# An antibody Fv against a peptidase M15A domain

The surface this antibody covered was a patchwork of loops, short helices and strands, where aromatic rings lay beside small polar residues and charged side chains. It belonged to the peptidase M15A C-terminal domain-containing protein of Sphingomonas lacunae.

Target: MKLVKEEAIPAVGRVEVASAFRLEALNACSKGASNSRHLTFAALDLIPLDQPDTVTSFTKLCARWRQAGARSKWGLGAYYDPAKPQHNQVARFHVDGTGWRTWGFSYGRASSGCNSL

Starting Fv: VH: QVQLVQSGAEVKKPGASVKVSCKASGYTSTKYEMHWVRQAPGQGLEWMGTIIFENGKANYAQKFQGRVSMTRDTSTSTVYMELSSLRYEDTAVYYCARPPPPPPPFPLGGNPGLFLYWGQGTLVTVSS VL: QSVLTQPASVSGSPGQSITISCTGTSSDLELYNYISWYQQHPGKAPKLMIYEVSKRASGVSSRFSGSKSGNTASLTISGLQAEDEADYYCFSETLNFNDVFGGGTKLTVL

Backbone model:
Amino acid sequence: MKLVKEEAIPAVGRVEVASAFRLEALNACSKGASNSRHLTFAALDLIPLDQPDTVTSFTKLCARWRQAGARSKWGLGAYYDPAKPQHNQVARFHVDGTGWRTWGFSYGRASSGCNSL
Amino acid sequence: QVQLVQSGAEVKKPGASVKVSCKASGYTSTKYEMHWVRQAPGQGLEWMGTIIFENGKANYAQKFQGRVSMTRDTSTSTVYMELSSLRYEDTAVYYCARPPPPPPPFPLGGNPGLFLYWGQGTLVTVSS
Amino acid sequence: QSVLTQPASVSGSPGQSITISCTGTSSDLELYNYISWYQQHPGKAPKLMIYEVSKRASGVSSRFSGSKSGNTASLTISGLQAEDEADYYCFSETLNFNDVFGGGTKLTVL
């Protein structure tokens, strides 16, 4: 996924893929061939491997995301809540390319971890 | 299916406060944000703010900062909007609204400010 | 602060196509890919028609379509019908909680 290589990894270093969403793309590569399907990743949940803690991870991700701007189309799920430390034990974040936006544990903008960092 | 039922119409004097309720049913998760939108007679829609149901933290449009308070009661699945120091121009229908939950099986994308579910509206009339 | 400008009214005859515009100030719409459109009949709550610029909400007729170019989003209604007569609003979410509805467009079906 291009956003992971170009934005997430430069921000936080190596990442582990915690889950992935795939798009089924109908085959555009076969004139006269029958229904072959190509799968691509539309979104990923990731965990940083090279950062000392969750707050450092999200501070770096949020800063990079703000810098990337709307042209990046980077959707960032920033699952960090300073009011609920039990939610912050793992720096799990979401990356998709569906538009420059951020959200958090309530799946809307107001709960984005980026709001406090 | 999600349903949002609001409290009944109210008549208030200038300077008073009003508290409108919005009870949600048909969705069991506490992981949502509720929005408030108002509409003065013959006017357009105006976004007022949002509250995170799970923790009660709210964010208000700058126009309403200092006069609006949004709260919730988790035991009744109810969200409240209180508007204080009422003026004649606060006469409006007040709506609660919220986005859908993320689609299964992909729990991952945020809901970009889309209001699929609306309450029926609450008319607040400010008159002397 | 962001402002979304819509024409005050548009009209069309049954069977025609009409387009309602929604134009942001500066680069607001160019920066955001999550414009939504709402239909409101008199005395009723708004109904979501289009989200994320061009996606139809569940149960919305394929006669409704959305698009965006630069700072202008557009709602197009083809095959105009009498029941399409309503007020239409665009909406944009902003990152700094300056969320805004357009001023609204009254659609009249002649």
């Amino acid at each position: 996924m291009k956003l992971v290589k170009e934005e997430a990894i430069p921000a936080v270093g190596r990442v582990e893929v915690a889950s992935a969403f795939r798009l089924e793309a109908l085959n555009a590569c076969s004139k006269g061939a029958s229904n072959s399907r190509h799968l691509t990743f539309a979104a990923l949940d990731l965990i940083p491997l090279d950062q000392p803690d969750t707050v450092t991870s999200f501070t770096k991700l949020c800063a990079r995301w703000r810098q990337a701007g709307a042209r990046s189309k980077w959707g960032l799920g920033a699952y960090y809540d300073p009011a609920k430390p039990q939610h912050n034990q793992v720096a799990r974040f979401h990356v998709d390319g569906t538009g420059w936006r951020t959200w958090g544990f309530s799946y809307g903008r107001a709960s984005s971890g980026c709001n406090s960092l | 299916q999600v349903q949002l039922v609001q409290s009944g119409a109210e008549v208030k004097k200038p300077g008073a406060s009003v508290k409108v309720s919005c009870k949600a049913s048909g969705y069991t998760s506490t992981k949502y944000e509720m929005h408030w939108v108002r509409q003065a007679p013959g006017q357009g829609l105006e976004w007022m703010g949002t509250i995170i149901f799970e923790n009660g933290k709210a964010n208000y449009a700058q126009k309403f900062q200092g006069r609006v308070s949004m709260t919730r009661d988790t035991s009744t699945s109810t969200v409240y909007m209180e508007l204080s120091s009422l003026r004649y121009e606060d006469t409006a229908v007040y709506y609660c609204a919220r986005p859908p939950p993320p689609p299964p099986p992909f729990p991952l994308g945020g809901n970009p400010g889309l209001f699929l579910y609306w309450g029926q509206g609450t008319l607040v009339t400010v008159s002397s | 602060q962001s402002v979304l400008t819509q024409p005050a009214s548009v009209s069309g005859s049954p069977g025609q196509s009409i387009t309602i515009s929604c134009t942001g100030t500066s680069s607001d719409l160019e920066l955001y890919n999550y414009i939504s459109w709402y239909q409101q009949h008199p005395g009723k709550a708004p109904k979501l028609m289009i989200y994320e610029v061009s996606k139809r909400a569940s149960g919305v007729s394929s006669r409704f379509s959305g698009s965006k170019s630069g700072n202008t989003a557009s709602l197009t209604i083809s095959g105009l019908q009498a029941e399409d007569e309503a007020d239409y609003y665009c909406f944009s979410e902003t990152l700094n909680f300056n969320d805004v509805f357009g001023g609204g467009t009254k659609l009249t079906v002649l």

Nothing here was measured in a laboratory: every structure and outcome came from computational prediction. Binder residues carry HC or LC, for heavy or light chain, and all others belong to the target; numbering runs sequentially along each chain. Each variant was built on and compared with the reference, the best design up to that point.

## HC F106D / LC E93D

HC F106D / LC E93D was predicted to destabilize the complex. HC Phe106, in CDR-H3, had rested against Phe21 and His94, whereas aspartate hydrogen-bonded to Tyr107. In CDR-L3, LC Asp93 turned a packing contact with Arg109 into a salt bridge. The new polar bonds perhaps failed to repay the lost aromatic packing, though the mutations were not separated.

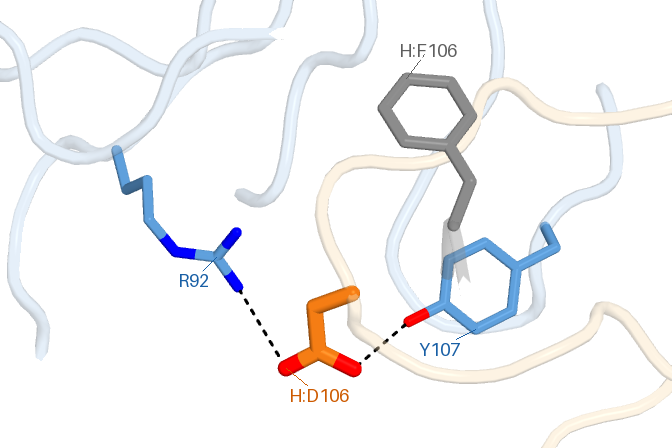
HC F106D near Arg92 and Tyr107, with the old side chain gray, the new one orange and target residues blue. The close-ups each come from a single predicted structure, whose polar contacts are dashed; the description keeps to bonds found in a majority of the models.

## HC P107S / HC P112G

With HC P107S / HC P112G, expected affinity stayed about the same. These CDR-H3 prolines had only grazed Tyr107 and Arg101, respectively. Serine brushed Phe21, glycine made no lasting contact, and HC Ile52 picked up Phe105. Neither proline ring seemed essential.

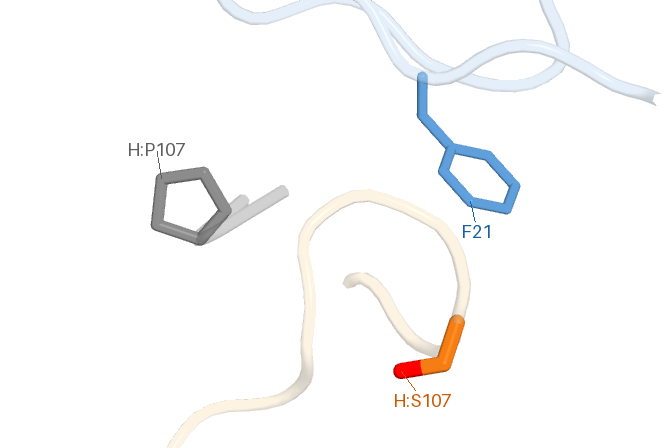
HC P107S beside Phe21.

## HC E54W / LC F97I

HC E54W / LC F97I was expected to reduce affinity. In CDR-H2, tryptophan replaced a salt bridge to Lys84 with a hydrogen bond to Asp81 and packing against Lys84, His87 and Phe105. LC Ile97, in CDR-L3, kept Ala110 but lost Arg109. The binder shifted, separating HC Lys31 from Tyr107 and HC Glu33 from Ala110, so the bulky ring may have gained its contacts at others' expense.

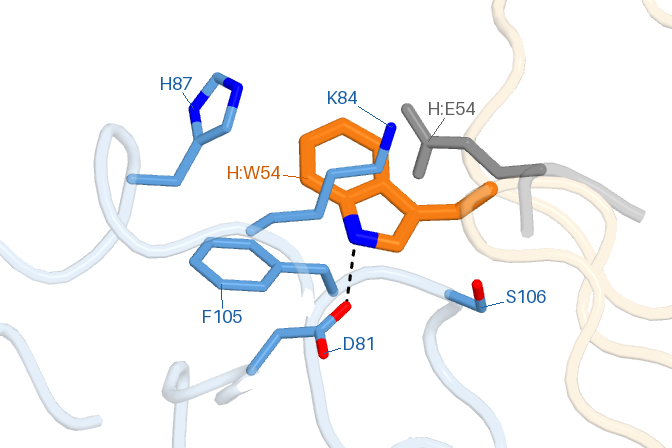
HC E54W among Asp81, Lys84, His87, Phe105 and Ser106.

## HC L108P / HC N111W

HC L108P / HC N111W was predicted to stabilize the complex and became the reference. In CDR-H3, proline gave up the leucine's faint contacts with Tyr79 and Trp103, while tryptophan kept the asparagine's backbone-to-backbone hydrogen bond with Tyr107. HC Ile52 gained Phe105. These modest changes did not explain the improvement.

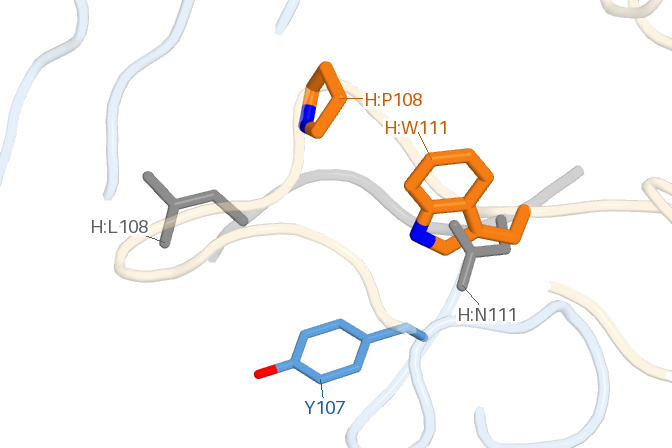
HC L108P / HC N111W with Tyr107.

## HC Y32E

A large drop in affinity was expected from HC Y32E. Old and new side chains alike only skimmed Ser106, but the CDR-H1 neighbor HC Glu33 lost its hydrogen bonds to the Gly108 backbone and to Ser111. New bonds from HC Asn55 to Asp81, and from LC Tyr34 to Thr98 and Arg101, did not compensate. The tyrosine may have held its neighbor in position.

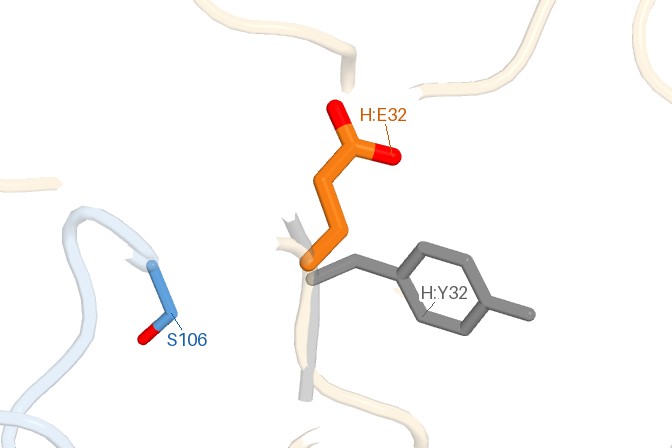
HC Y32E beside Ser106.

## HC P108L

Restoring leucine with HC P108L left predicted stability essentially unchanged. It lightly touched His94, Asp96 and Arg101, where proline had no stable partner. Because this variant differed from the start only by HC N111W, the tryptophan probably accounted for the earlier gain. The reference kept its proline.

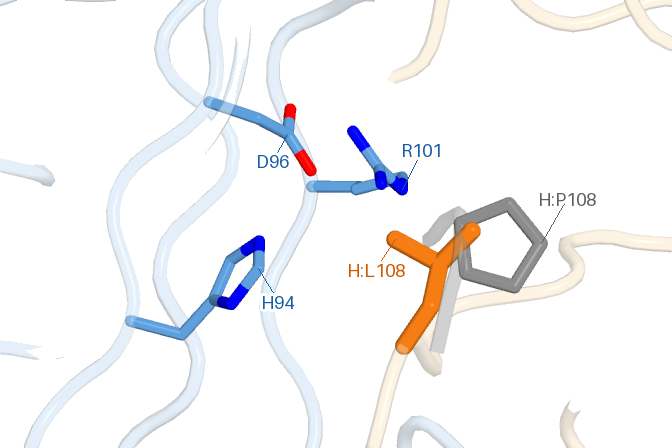
HC P108L near His94, Asp96 and Arg101.

## HC I52T / HC N55S

The CDR-H2 pair HC I52T / HC N55S was predicted to destabilize the complex. Isoleucine had packed against Phe105, Ala110 and Ser111; threonine merely grazed Ser106, Ala110 and Ser111. HC Ser55 brushed Lys84 instead of Phe105. Although LC Tyr32 gained Ala70, HC Glu33 lost its bonds to Ser106 and Gly108. A hydroxyl may have suited this packing site poorly, but the serine could share responsibility.

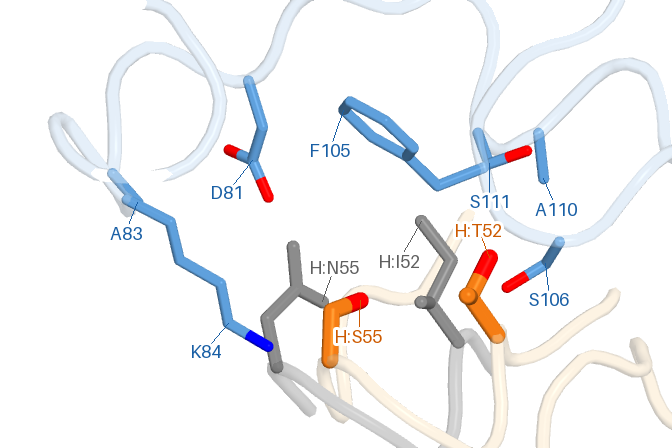
HC I52T / HC N55S with Asp81, Ala83, Lys84, Phe105, Ser106, Ala110 and Ser111.

## HC K31V

HC K31V, in CDR-H1, was expected to reduce affinity. Lysine had lain loosely along Phe105, Ser106 and Tyr107; valine packed against the last two, and LC Phe97 reached Asn115. However, HC Glu33 lost its bond to the Gly108 backbone, which may have mattered more than the closer packing.

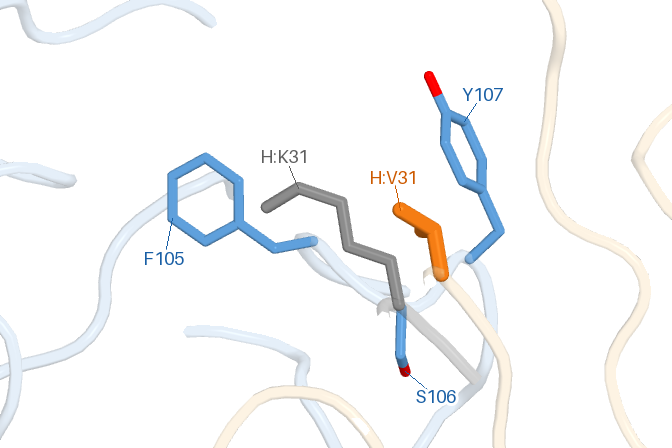
HC K31V alongside Phe105, Ser106 and Tyr107.

## HC P108K / LC E30I

Predicted affinity hardly moved with HC P108K / LC E30I. Lysine, like proline, found no consistent partner, and the CDR-L1 isoleucine dropped a marginal contact with Ala70. The backbone bond to Tyr107 passed from HC Trp111 to HC Gly110, suggesting that CDR-H3 could make it in more than one way.

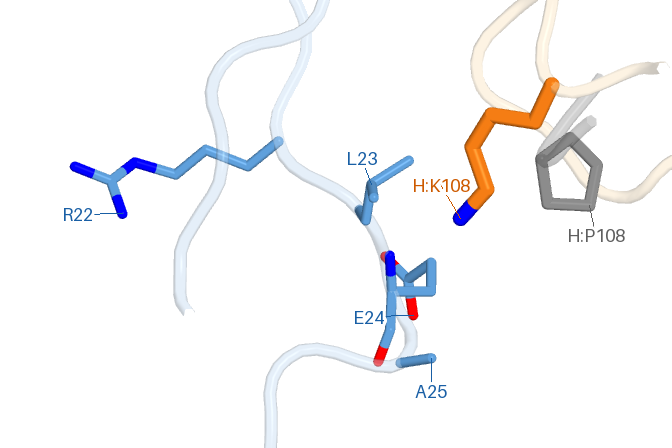
HC P108K with Arg22, Leu23, Glu24 and Ala25.

## HC E54I / LC T94Y

HC E54I / LC T94Y was predicted to destabilize the complex. Isoleucine surrendered the Lys84 salt bridge and packed on Phe105, which HC Ile52 lost. In CDR-L3, tyrosine preserved the threonine's backbone bond to Arg109. HC Glu33 also lost bonds to Gly108 and Ser111. Both replacements of HC Glu54 thus argued for keeping the acid, although each came with a second mutation.

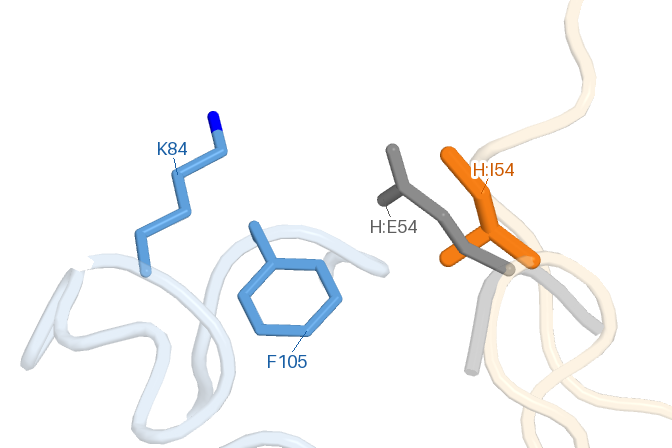
HC E54I near Lys84 and Phe105.

## HC E33S

HC E33S was expected to reduce affinity sharply. The glutamate had packed against Ser106, Gly108 and Ala110, hydrogen-bonding to the Ser106 and Ser111 side chains and the Gly108 and Ser111 backbone. With serine, no reliable binding arrangement emerged. A short, neutral side chain presumably could not gather so many donors at once.

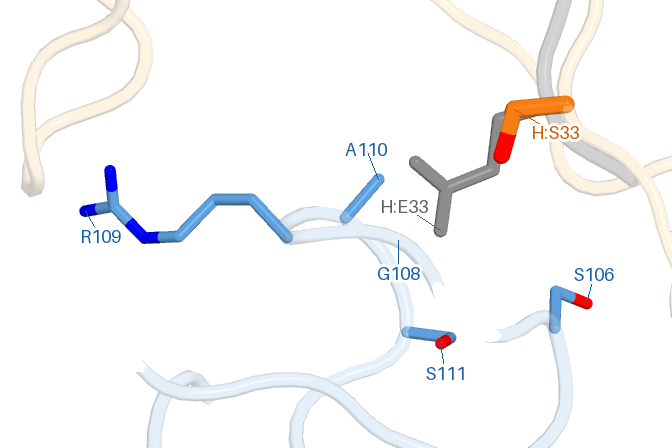
HC E33S with Ser106, Gly108, Arg109, Ala110 and Ser111.

## LC Y34N

Lower affinity was expected for LC Y34N. This CDR-L1 tyrosine had hydrogen-bonded to the Trp100 backbone and lain against Arg101. Asparagine only brushed Arg101, and HC Ile52 lost Phe105. The small amide probably lacked both the reach and the broad face that suit a tyrosine to an arginine.

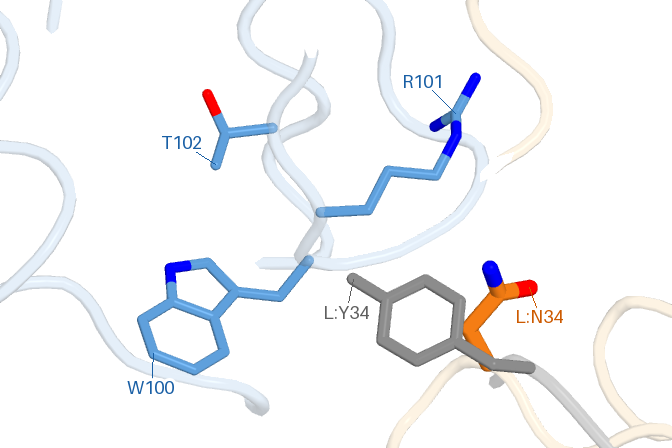
LC Y34N near Trp100, Arg101 and Thr102.

## HC Y32D

HC Y32D was predicted to destabilize the complex severely. Aspartate lost even the light touch on Ser106, and HC Glu33 lost its Ala110 packing and its bonds to the Gly108 and Ser111 backbone. LC Leu31 gained Ala70 and LC Tyr34 bonded to Arg101. Both acids had now disturbed HC Glu33, whether by removing a supporting ring or by adding a like charge next door.

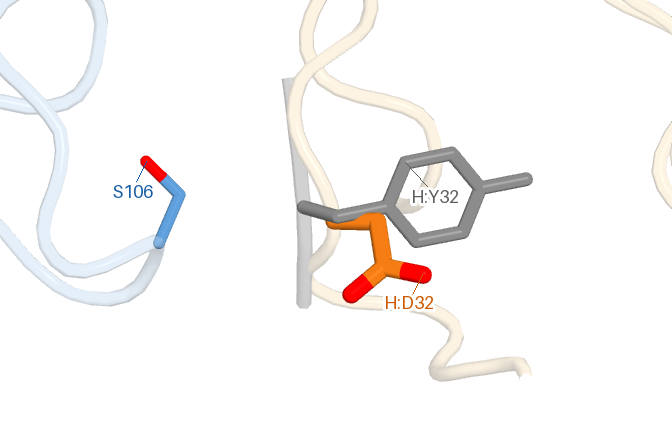
HC Y32D with Ser106.

## HC K31R / HC P107I

HC K31R / HC P107I was expected to reduce affinity. Arginine packed on Phe105, where lysine had been loosely placed, and isoleucine grazed Phe21 as well as the proline's His94. These contacts offered no clear reason for the decline.

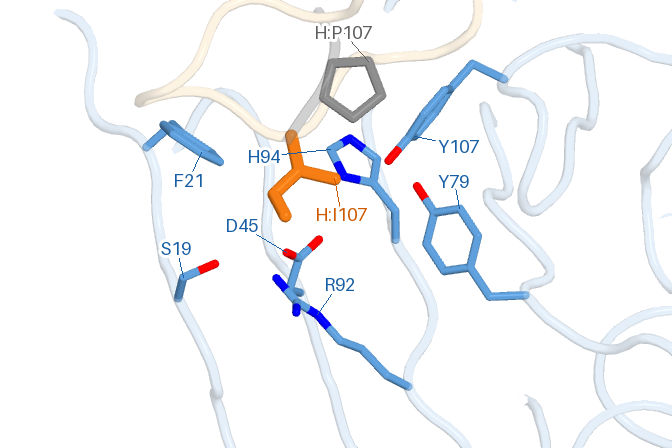
HC P107I with Ser19, Phe21, Asp45, Tyr79, Arg92, His94 and Tyr107.

## HC E33M / LC N33S

For HC E33M / LC N33S, the prediction was a strongly destabilized complex. The binder could no longer be placed with confidence. LC Asn33, in CDR-L1, had held no steady contact, so the missing glutamate was the likelier cause. Methionine offered length without a carboxylate, suggesting, alongside the serine result, that hydrogen bonding was what counted.

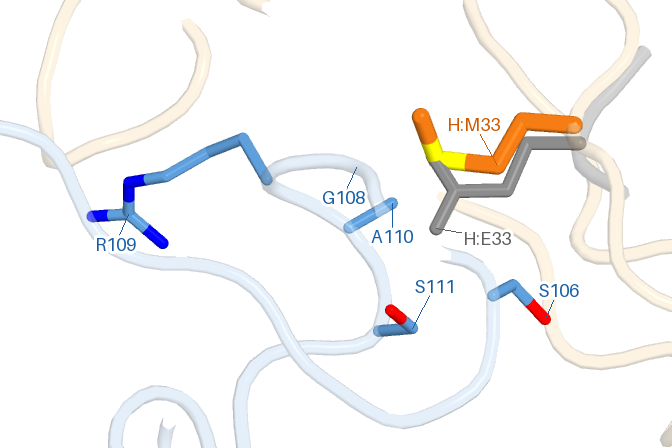
HC E33M with Ser106, Gly108, Arg109, Ala110 and Ser111.

## HC I52V

HC I52V was expected to enhance affinity and became the reference. Valine let go of Phe105 but stayed against Ala110 and Ser111. HC Asn55 gained a hydrogen bond to Asp81 and LC Phe97 packed on Asn115, while HC Glu33 lost its Ser106 bond. Trimming one carbon may have eased the fit while preserving the nonpolar surface that threonine had diluted.

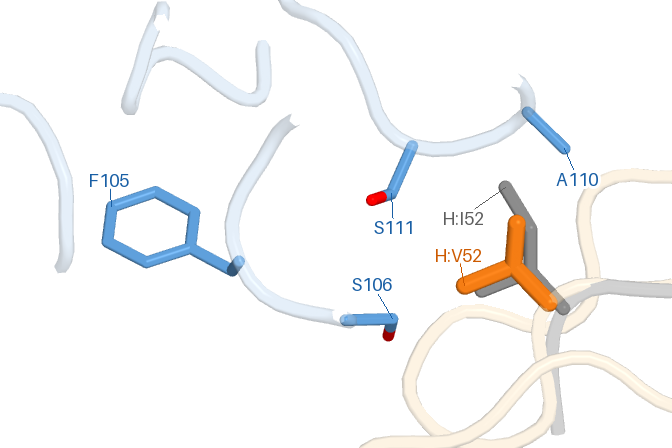
HC I52V with Phe105, Ser106, Ala110 and Ser111.

## The design and its interface

The best design overall carried HC I52V / HC L108P / HC N111W. Its predicted affinity was far above that of the start, though the modelled interface was only moderately certain.

Final Fv: VH: QVQLVQSGAEVKKPGASVKVSCKASGYTSTKYEMHWVRQAPGQGLEWMGTIVFENGKANYAQKFQGRVSMTRDTSTSTVYMELSSLRYEDTAVYYCARPPPPPPPFPPGGWPGLFLYWGQGTLVTVSS VL: QSVLTQPASVSGSPGQSITISCTGTSSDLELYNYISWYQQHPGKAPKLMIYEVSKRASGVSSRFSGSKSGNTASLTISGLQAEDEADYYCFSETLNFNDVFGGGTKLTVL

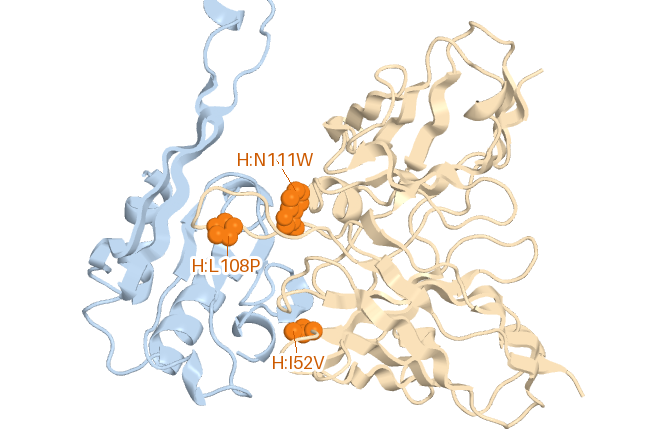
The final complex, with the target pale blue, the binder pale orange and the side chains that differ from the start as orange spheres.

Above all, the predictions favored HC Glu33, whose carboxylate bonded to Ser111 and the backbone of Gly108, Ala110 and Ser111. They favored HC Tyr32 beside it, a compact hydrophobic HC Val52 against Ala110 and Ser111, and tryptophan at HC 111, whose backbone met Tyr107. On the light chain, they favored the LC Tyr34 ring against Arg101. Around Arg109, the design retained packing from LC Glu93 and LC Phe97, a backbone bond from LC Thr94 and a salt bridge from LC Asp99.

HC 108 tolerated proline, leucine or lysine. HC Lys31 was best left alone, as, on the weaker evidence of paired mutations, were HC Glu54 and HC Phe106. The predictions most strongly disfavored replacing HC Glu33 or putting an acid at HC 32, and extra contacts elsewhere did not make up for loosening that glutamate's hold on the Gly108 backbone.